An exposed stretch of protein backbone poses a double chemical problem for a binder. Its polar groups need new hydrogen-bond partners when water is displaced, while the nonpolar side chains around it need a close-fitting cover. The site considered here, on the bacterial molybdenum cofactor biosynthesis protein MoaE, combines both demands with a scattering of charged residues, and the binder is a nanobody. All structures and outcomes below are a model's predictions, and none has been tested by experiment.

Target sequence: MFSLSSTAIDREALRARVISPAAGGFVSFEGWVRENNEGKEVSALEYEAYAELAVAEGKKIVAEAERFGIIEAECVHRTGALAIGDLAVMVVVSSAHRKAAFEACEYIINEIKSRVPIWKRETYTDGETTWVNCSHQHATGTKS

Starting nanobody: EVQLVESGGGLVQAGGSLRLSCVASGIDISDDRLAWYRQPPGNERDWVATIGIGSTRYADSVKGRFTVSRDNAKNTLYLQMNSLEPEDTATYYCWDFDRPIWGQGTLVTVSS

Co-folded model of the target and the binder:
């Protein structure tokens, strides 16, 4: 299963969806929002998606991962506003043995980043005056 | 104005080749993650190929037959399509993951 969520991802609920008596291994990946430190500070971050295509491609990717011989896999990607440190995407995989779970988890996240039309929009801190010519808005964590 | 414009579509017989172009204007697409999608008649859009910095990926149905590339000097994304099959019939769209815009598409029809 692949889905988009406009609200916080419930880690424990997602993990619980792949629990199985047949599973000897569990692997997850969590993608977190990072601070952007390359020349600009981020004041807001939002994930947007072309929702119908994103869900369709994401479901294909999760289904393709069955070729690794797993029991169950799911992925949830956030949409909407996020803060630094928030959970943006989570992949969960269960399998009888660990190798299949690792391979499928890596496959899923790599294919999502290559195929699924989800993007982030960053808003930067600028000088505080649109009038100014007068003063400058500061980078997050920087003082003038 | 930011635009992506696809071209190079047309009618071709099975086994033939076409090269699609997607020209960007109003933005510099160097270093962007760029993709081709296609929409077969009466179906949803499907992912075809993605090119990033130093990497390319292909849908299983086109692997070995299609090649995605870019020419940064011309601000253009390409899709070389060889050994075309009737199931490749679709409208082909380019997409920029870093600036979420679609082109208008170019129609490819592969006759049997």
């Amino acid at each position: 299963m692949f889905s988009l969520s406009s609200t916080a991802i419930d880690r424990e609920a997602l993990r619980a969806r792949v629990i199985s008596p047949a599973a000897g291994g569990f692997v997850s990946f969590e993608g977190w929002v990072r601070e952007n430190n390359e020349g600009k500070e981020v004041s807001a971050l939002e994930y947007e998606a072309y929702a119908e295509l994103a869900v369709a491609e994401g479901k294909k990717i999760v289904a393709e991962a069955e070729r690794f011989g797993i029991i169950e896999a799911e992925c949830v990607h956030r949409t909407g506003a996020l803060a630094i440190g928030d959970l943006a995407v989570m992949v969960v995989v269960s399998s009888a043995h660990r190798k299949a779970a690792f391979e499928a988890c890596e496959y899923i996240i790599n294919e999502i980043k290559s195929r699924v039309p989800i993007w982030k929009r960053e808003t930067y801190t600028d000088g505080e005056t649109t009038w100014v010519n007068c003063s400058h808005q500061h980078a997050t964590g920087t003082k003038s | 104005e930011v635009q992506l414009v696809e071209s190079g579509g047309g009618l071709v017989q099975a086994g033939g080749s076409l090269r699609l172009s997607c020209v960007a204007s109003g933005i510099d697409i160097s270093d962007d993650r760029l993709a081709w999608y296609r929409q077969p008649p009466g179906n949803e859009r499907d992912w075809v190929a993605t090119i990033g910095i130093g990497s390319t990926r292909y849908a299983d149905s086109v692997k070995g037959r299609f090649t995605v590339s870019r020419d940064n000097a011309k601000n253009t994304l390409y899709l070389q399509m060889n050994s075309l099959e009737p199931e490749d019939t679709a409208t082909y769209y380019c997409w920029d993951f870093d600036r979420p815009i679609w082109g208008q598409g170019t129609l490819v029809t592969v006759s049997s």

Residues are numbered sequentially along each chain, without an antibody numbering scheme. At the start, the nanobody's CDR3 loop lays Trp95, Phe97 and Pro100 over the target segment from Ser114 to Trp119. Binder Arg33, Tyr37 and Thr50 form hydrogen bonds to the target backbone at Lys113, Arg115 and Ser114, respectively, while framework side chains gather around target Leu53. Each candidate is made from, and compared with, the best design so far, called the parent.

The first candidate combines F97V and P100L in CDR3 and ranks far lower than the parent. Binder Phe97 rests against target Ser114, Arg115 and Pro117, and binder Pro100 against target Trp119, but the candidate cannot be placed reliably on the target. Valine offers less surface than phenylalanine, and leucine lacks proline's restraint on the backbone, so either replacement could be responsible.

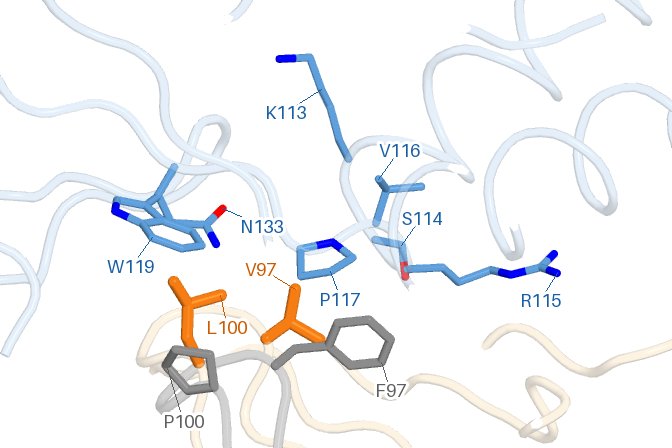
F97V and P100L are shown near target Ser114, Pro117 and Trp119, with old side chains in gray, new ones in orange and target residues in blue. Here and below, any dashes link polar atoms that lie close in one sampled model; only those that persist from model to model count as bonds in the text.

Pairing F97V with P100I is predicted to weaken binding greatly. The same parental contacts are at stake, and again no dependable pose emerges. Moving the branch point of the side chain at position 100 brings no rescue, although the shared valine prevents us from judging that position separately.

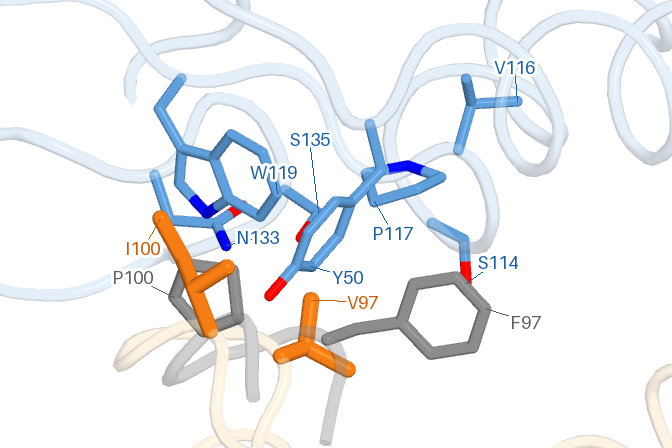
F97V and P100I appear with target Tyr50, Ser114, Pro117 and Trp119.

With F97Y alone, computed binding goes down sharply. Tyrosine retains the ring that meets target Ser114, Arg115 and Pro117 and adds only a hydroxyl, yet the binder's placement becomes uncertain. One inference is that the tip of the ring has too little room for a hydroxyl, or no partner to compensate it for lost water.

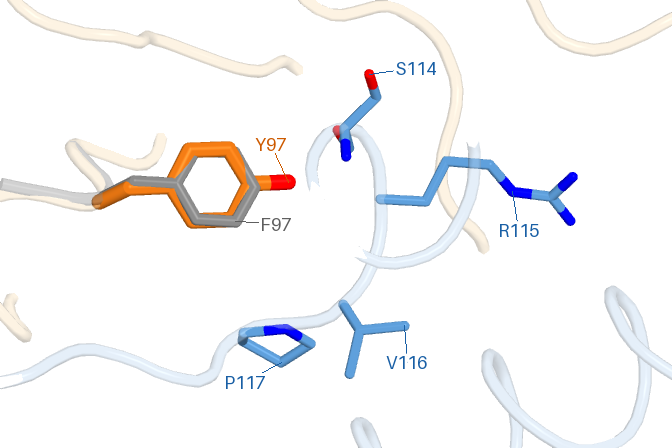
F97Y is laid onto the parent's pose beside target Ser114 through Pro117.

The CDR2 replacements T56I and R57Y give a candidate that is far inferior by the score. In the parent, Thr56 has no consistent target contact, whereas Arg57 forms a salt bridge with target Glu111 and a hydrogen bond with target Ser114. Removing that positive charge is a plausible cause, but there are two changes and no trustworthy pose to inspect.

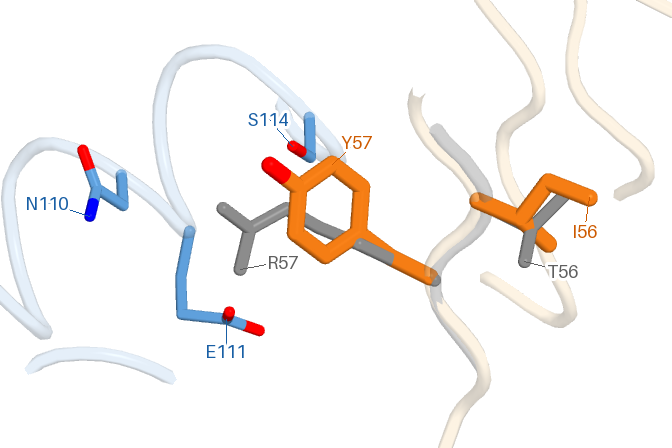
T56I and R57Y are laid onto the parent's pose near target Asn110, Glu111 and Ser114.

When F97W and R99H are made together, the modelled interaction gets stronger. The pose shifts, and binder Trp97 keeps the contacts with target Ser114, Arg115 and Pro117 while also touching Val116 and hydrogen-bonding to its backbone. An indole suits such a surface in principle, since it combines a broad face with an NH donor. Binder position 99 has no steady contact before or after, but an indirect contribution cannot be excluded. Both replacements pass into the new parent.

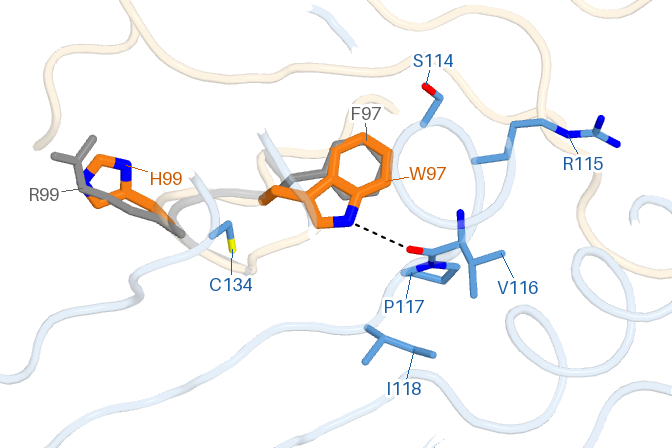
F97W and R99H are shown with target Ser114 through Ile118, the old binder laid onto the new pose.

A candidate bearing I53T and G54I ranks lower than this parent. Neither original CDR2 residue touches the target consistently, and the candidate has no reliable pose, so contacts do not explain the result. Glycine may permit a loop conformation that isoleucine resists.

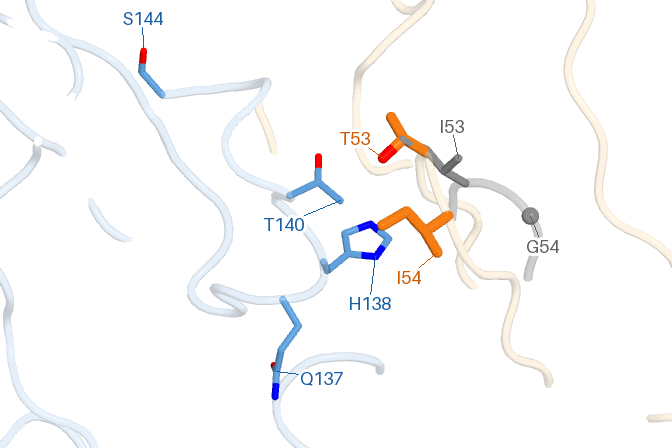
I53T and G54I appear near target Gln137, His138, Thr140 and Ser144.

R57Y, now on its own, is predicted to weaken binding. Binder Tyr57 still lies against target Ser114, as the arginine does, but the hydrogen bond to that serine and the salt bridge to target Glu111 are gone. This isolated replacement suggests that covering the surface here is insufficient, and that arginine's charge and hydrogen-bond donors matter.

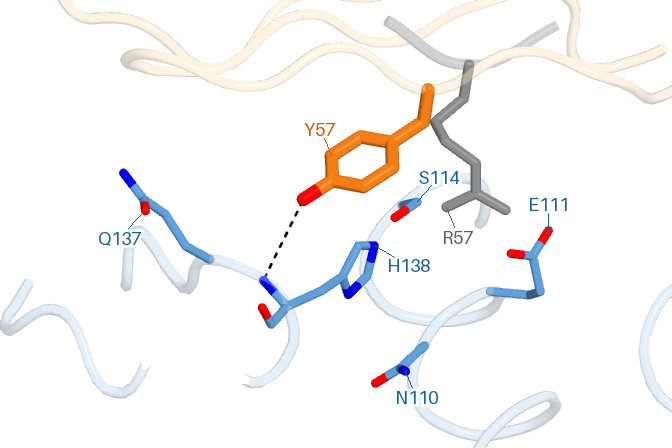
R57Y is shown beside target Asn110, Glu111 and Ser114.

Combining I53P with the reversion W97F leaves computed binding about the same, and the parent is retained. Binder position 53 remains without a steady contact. In a shifted pose, Phe97 covers target Ser114 through Pro117 but makes no hydrogen bond to the Val116 backbone. Unless the proline compensates, that bond appears dispensable, which cautions against crediting it with the earlier gain.

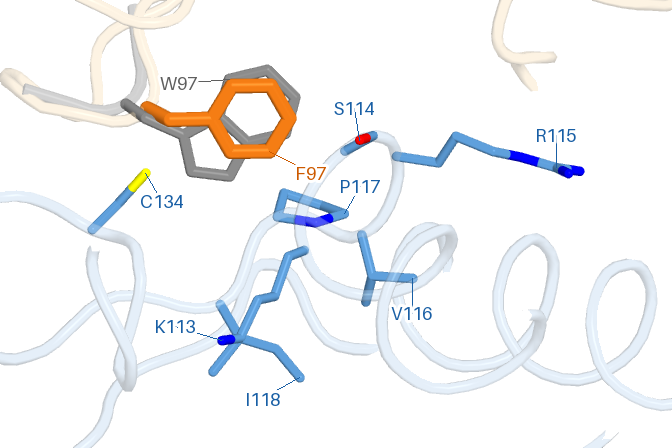
W97F is shown against the target segment from Lys113 to Ile118.

The CDR1 replacement R33K is superior by the score. Binder Lys33 preserves the arginine's hydrogen bond to the backbone of target Lys113, while the pose shifts and binder Asp32 gains a salt bridge with target Lys143. The smaller charged group may let the nanobody settle more favorably, although its own contact does not account for the difference. Lys33 is carried forward.

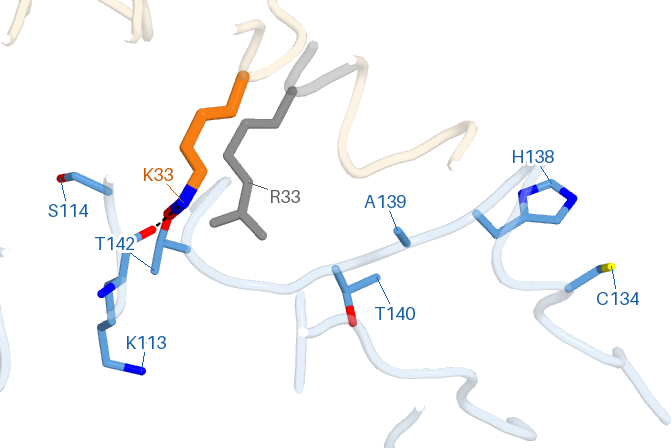
R33K appears with target Lys113, Ser114, His138 and Ala139.

With G52S in CDR2, the ranking is essentially unchanged, so the parent keeps its glycine. Neither residue makes a lasting target contact. Elsewhere, the salt bridge between binder Asp32 and target Lys143 disappears without evident cost, suggesting that this pairing near the end of the target chain contributes little.

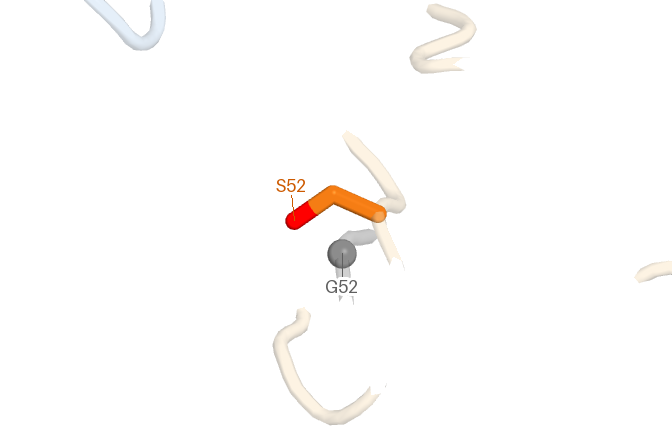
G52S is shown with no target residue close enough to be drawn.

Introducing D31S and P100M makes the modelled interaction much weaker. In the parent, Asp31 only grazes target Lys143, while Pro100 sits against target Trp119; the candidate has no well-defined placement. Every candidate lacking Pro100 has fared badly, consistent with a role for its rigid ring, but each also carries a second replacement.

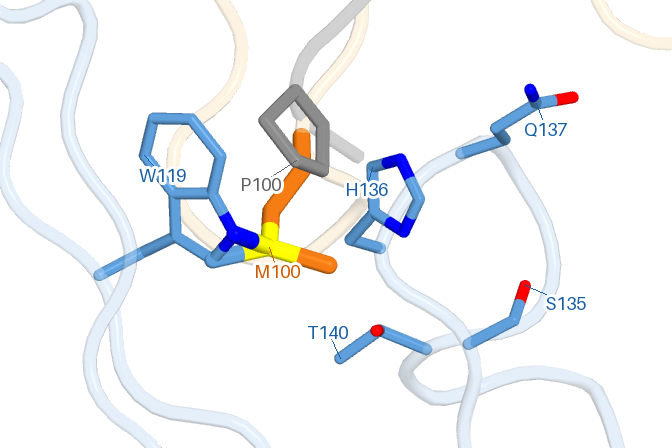
P100M is shown with target Trp119, Ser135, His136 and Gln137.

The combination of D32K and W95Y ranks far below the parent. Binder Asp32 pairs with target Lys143, and binder Trp95 spans target Tyr50, Pro117 and Trp119, but the new residues cannot be located with confidence. Tyrosine may cover this cluster of rings less fully, and the lysine may be repelled by target Lys143. The two effects cannot be separated.

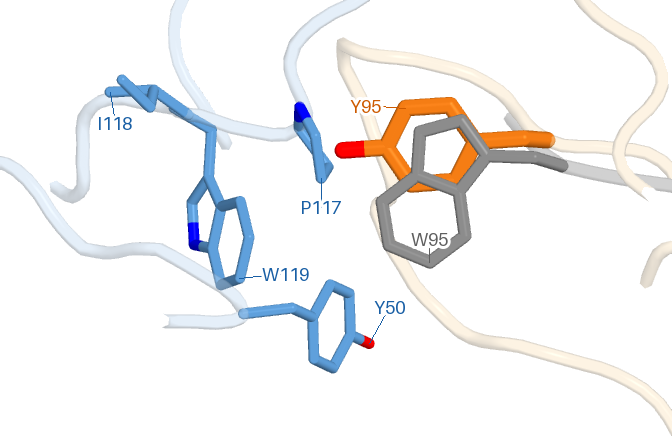
W95Y appears among target Tyr50, Pro117, Ile118 and Trp119.

After D31Q and K33E, computed binding goes down. Binder position 31 exchanges a faint contact with target Lys143 for one with His136. Binder Glu33 loses the hydrogen bond to the backbone of target Lys113 and merely brushes Asn133, Ser135 and His136. A carboxylate cannot donate to a backbone carbonyl as lysine or arginine can, which offers a likely explanation, though Gln31 may share the blame.

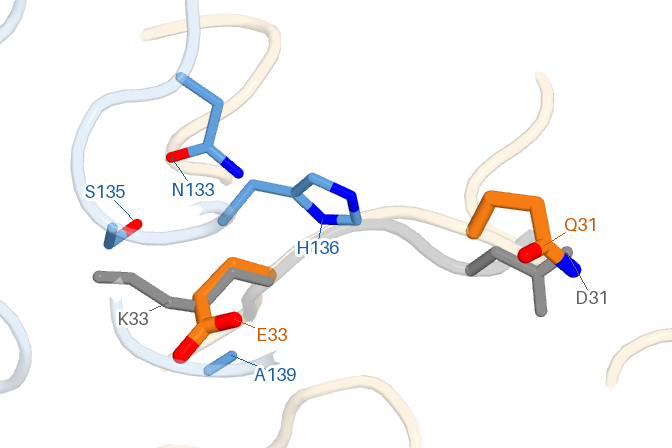
D31Q and K33E are shown near target Asn133, Ser135 and His136, the old binder laid onto the new pose.

D98W in CDR3 is inferior to the parent by the score. The salt bridge from binder Asp98 to target Lys143 gives way to packing between tryptophan and the same lysine. The cost could come from the lost charge pair or from fitting a bulky ring into this loop.

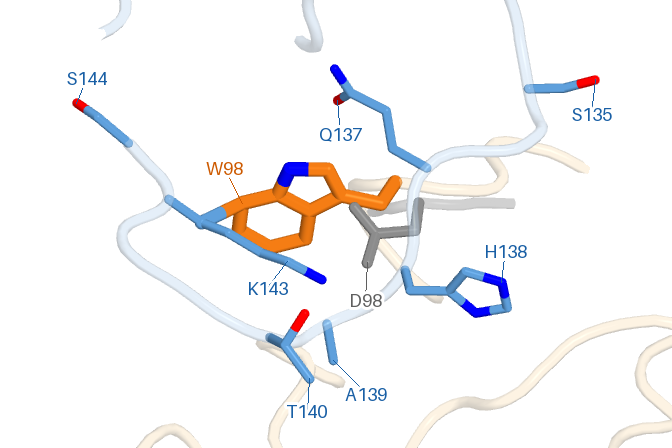
D98W appears with target Gln137, His138, Thr140 and Lys143.

Together, D32M and D98G are predicted to strengthen binding. Both binder aspartates give up salt bridges to target Lys143, and the pose shifts. Binder Met32 now lies against target Asn133, and Gly98 lightly touches target Trp131, Val132 and Asn133. That asparagine also gains a backbone hydrogen bond with binder Lys33 and a hydrogen bond with binder Asp96. The salt bridges thus appear replaceable, and bulk becomes the more attractive explanation for the Trp98 result. Glycine may allow a closer approach while methionine supplies packing, but neither is tested alone. This candidate becomes the parent.

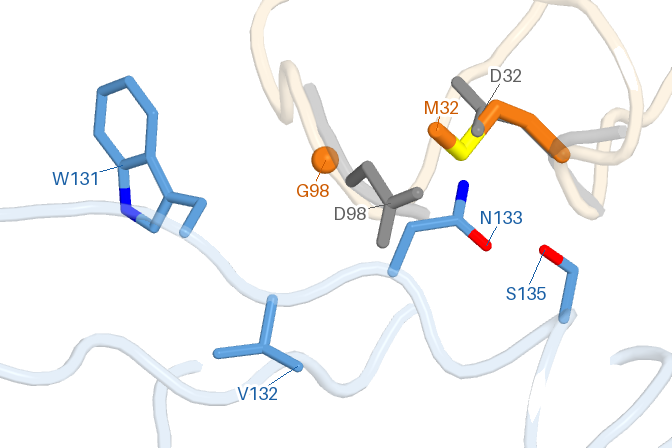
D32M and D98G are shown with target Trp131, Val132, Asn133 and Ser135, the old binder laid onto the new pose.

With D96T, the modelled interaction gets weaker. Binder Asp96 hydrogen-bonds to target Asn133, whereas threonine scarcely reaches it. The candidate does gain contacts with target Tyr50, through packing by binder Trp95 and a backbone hydrogen bond from Pro100, but these apparently fail to make up for the loss. Aspartate's reach and accepting oxygens probably suit the asparagine better.

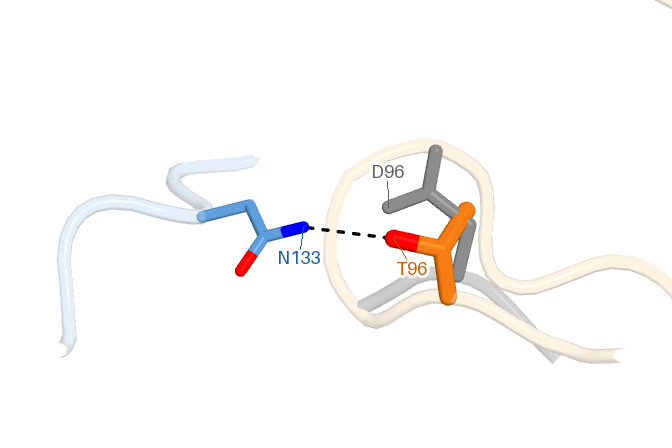
D96T is shown beside target Asn133.

A candidate with D31N and S55E ranks about level with the parent and is not adopted. Binder Asn31 keeps the backbone hydrogen bond that Asp31 makes with target Ser135, as expected of a contact that need not depend on side-chain charge. Binder position 55 has no persistent contact as either serine or glutamate.

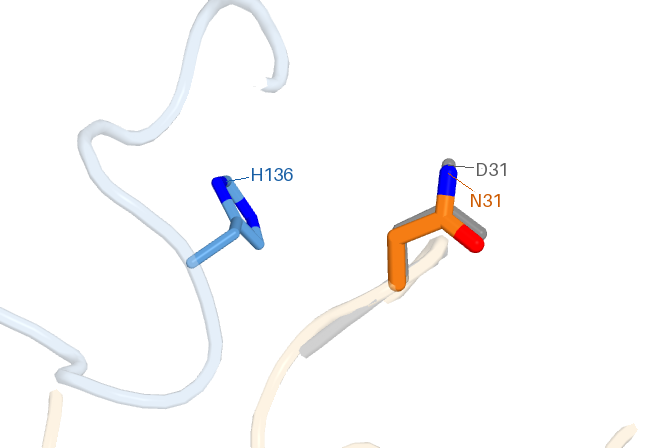
D31N is shown near target His136.

The best design overall therefore carries D32M, R33K, F97W, D98G and R99H. It ranks far higher than the starting nanobody, although its interface is predicted with only moderate confidence.

Final nanobody: EVQLVESGGGLVQAGGSLRLSCVASGIDISDMKLAWYRQPPGNERDWVATIGIGSTRYADSVKGRFTVSRDNAKNTLYLQMNSLEPEDTATYYCWDWGHPIWGQGTLVTVSS

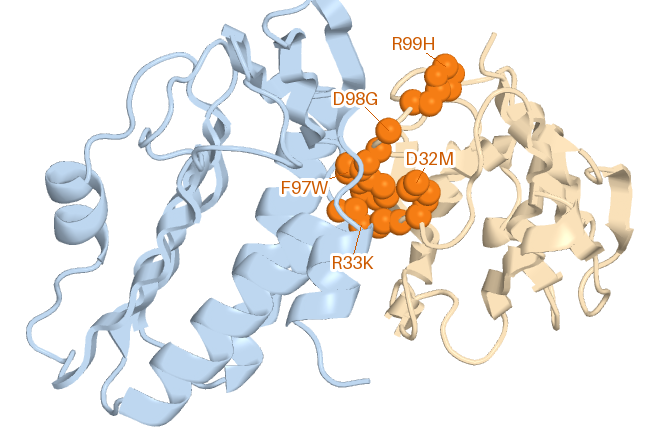
The whole final complex is shown with the target in pale blue, the binder in pale orange and the side chains that differ from the start as orange spheres.

For this target, the predictions favor a binder that covers the segment from Ser114 to Trp119 with rings and supplies hydrogen bonds along its edges. Binder position 97 accepts tryptophan or phenylalanine, and in the final model its tryptophan bonds to the backbone of target Val116 and Ile118. Binder Trp95 and Pro100 both meet target Trp119 and seem worth preserving, though the evidence comes from paired replacements. Binder Tyr37, Arg45 and Trp102 surround target Leu53, Trp47 lies against target Glu57 and Arg115, and Thr50 bonds to target Ser114; these contacts persist from start to finish, but no replacement tests them.

Around that core, the favored polar residues are lysine at binder position 33 for the backbone of target Lys113, arginine at 57 for target Glu111 and Ser114, and aspartate at 96 for target Asn133. Methionine at 32 together with glycine at 98 is preferred to two aspartates paired with target Lys143. The predictions argue directly against tyrosine at binder position 57 or 97, threonine at 96 and tryptophan at 98, and more tentatively against valine at 97, a negative charge at 33 and the loss of proline at 100.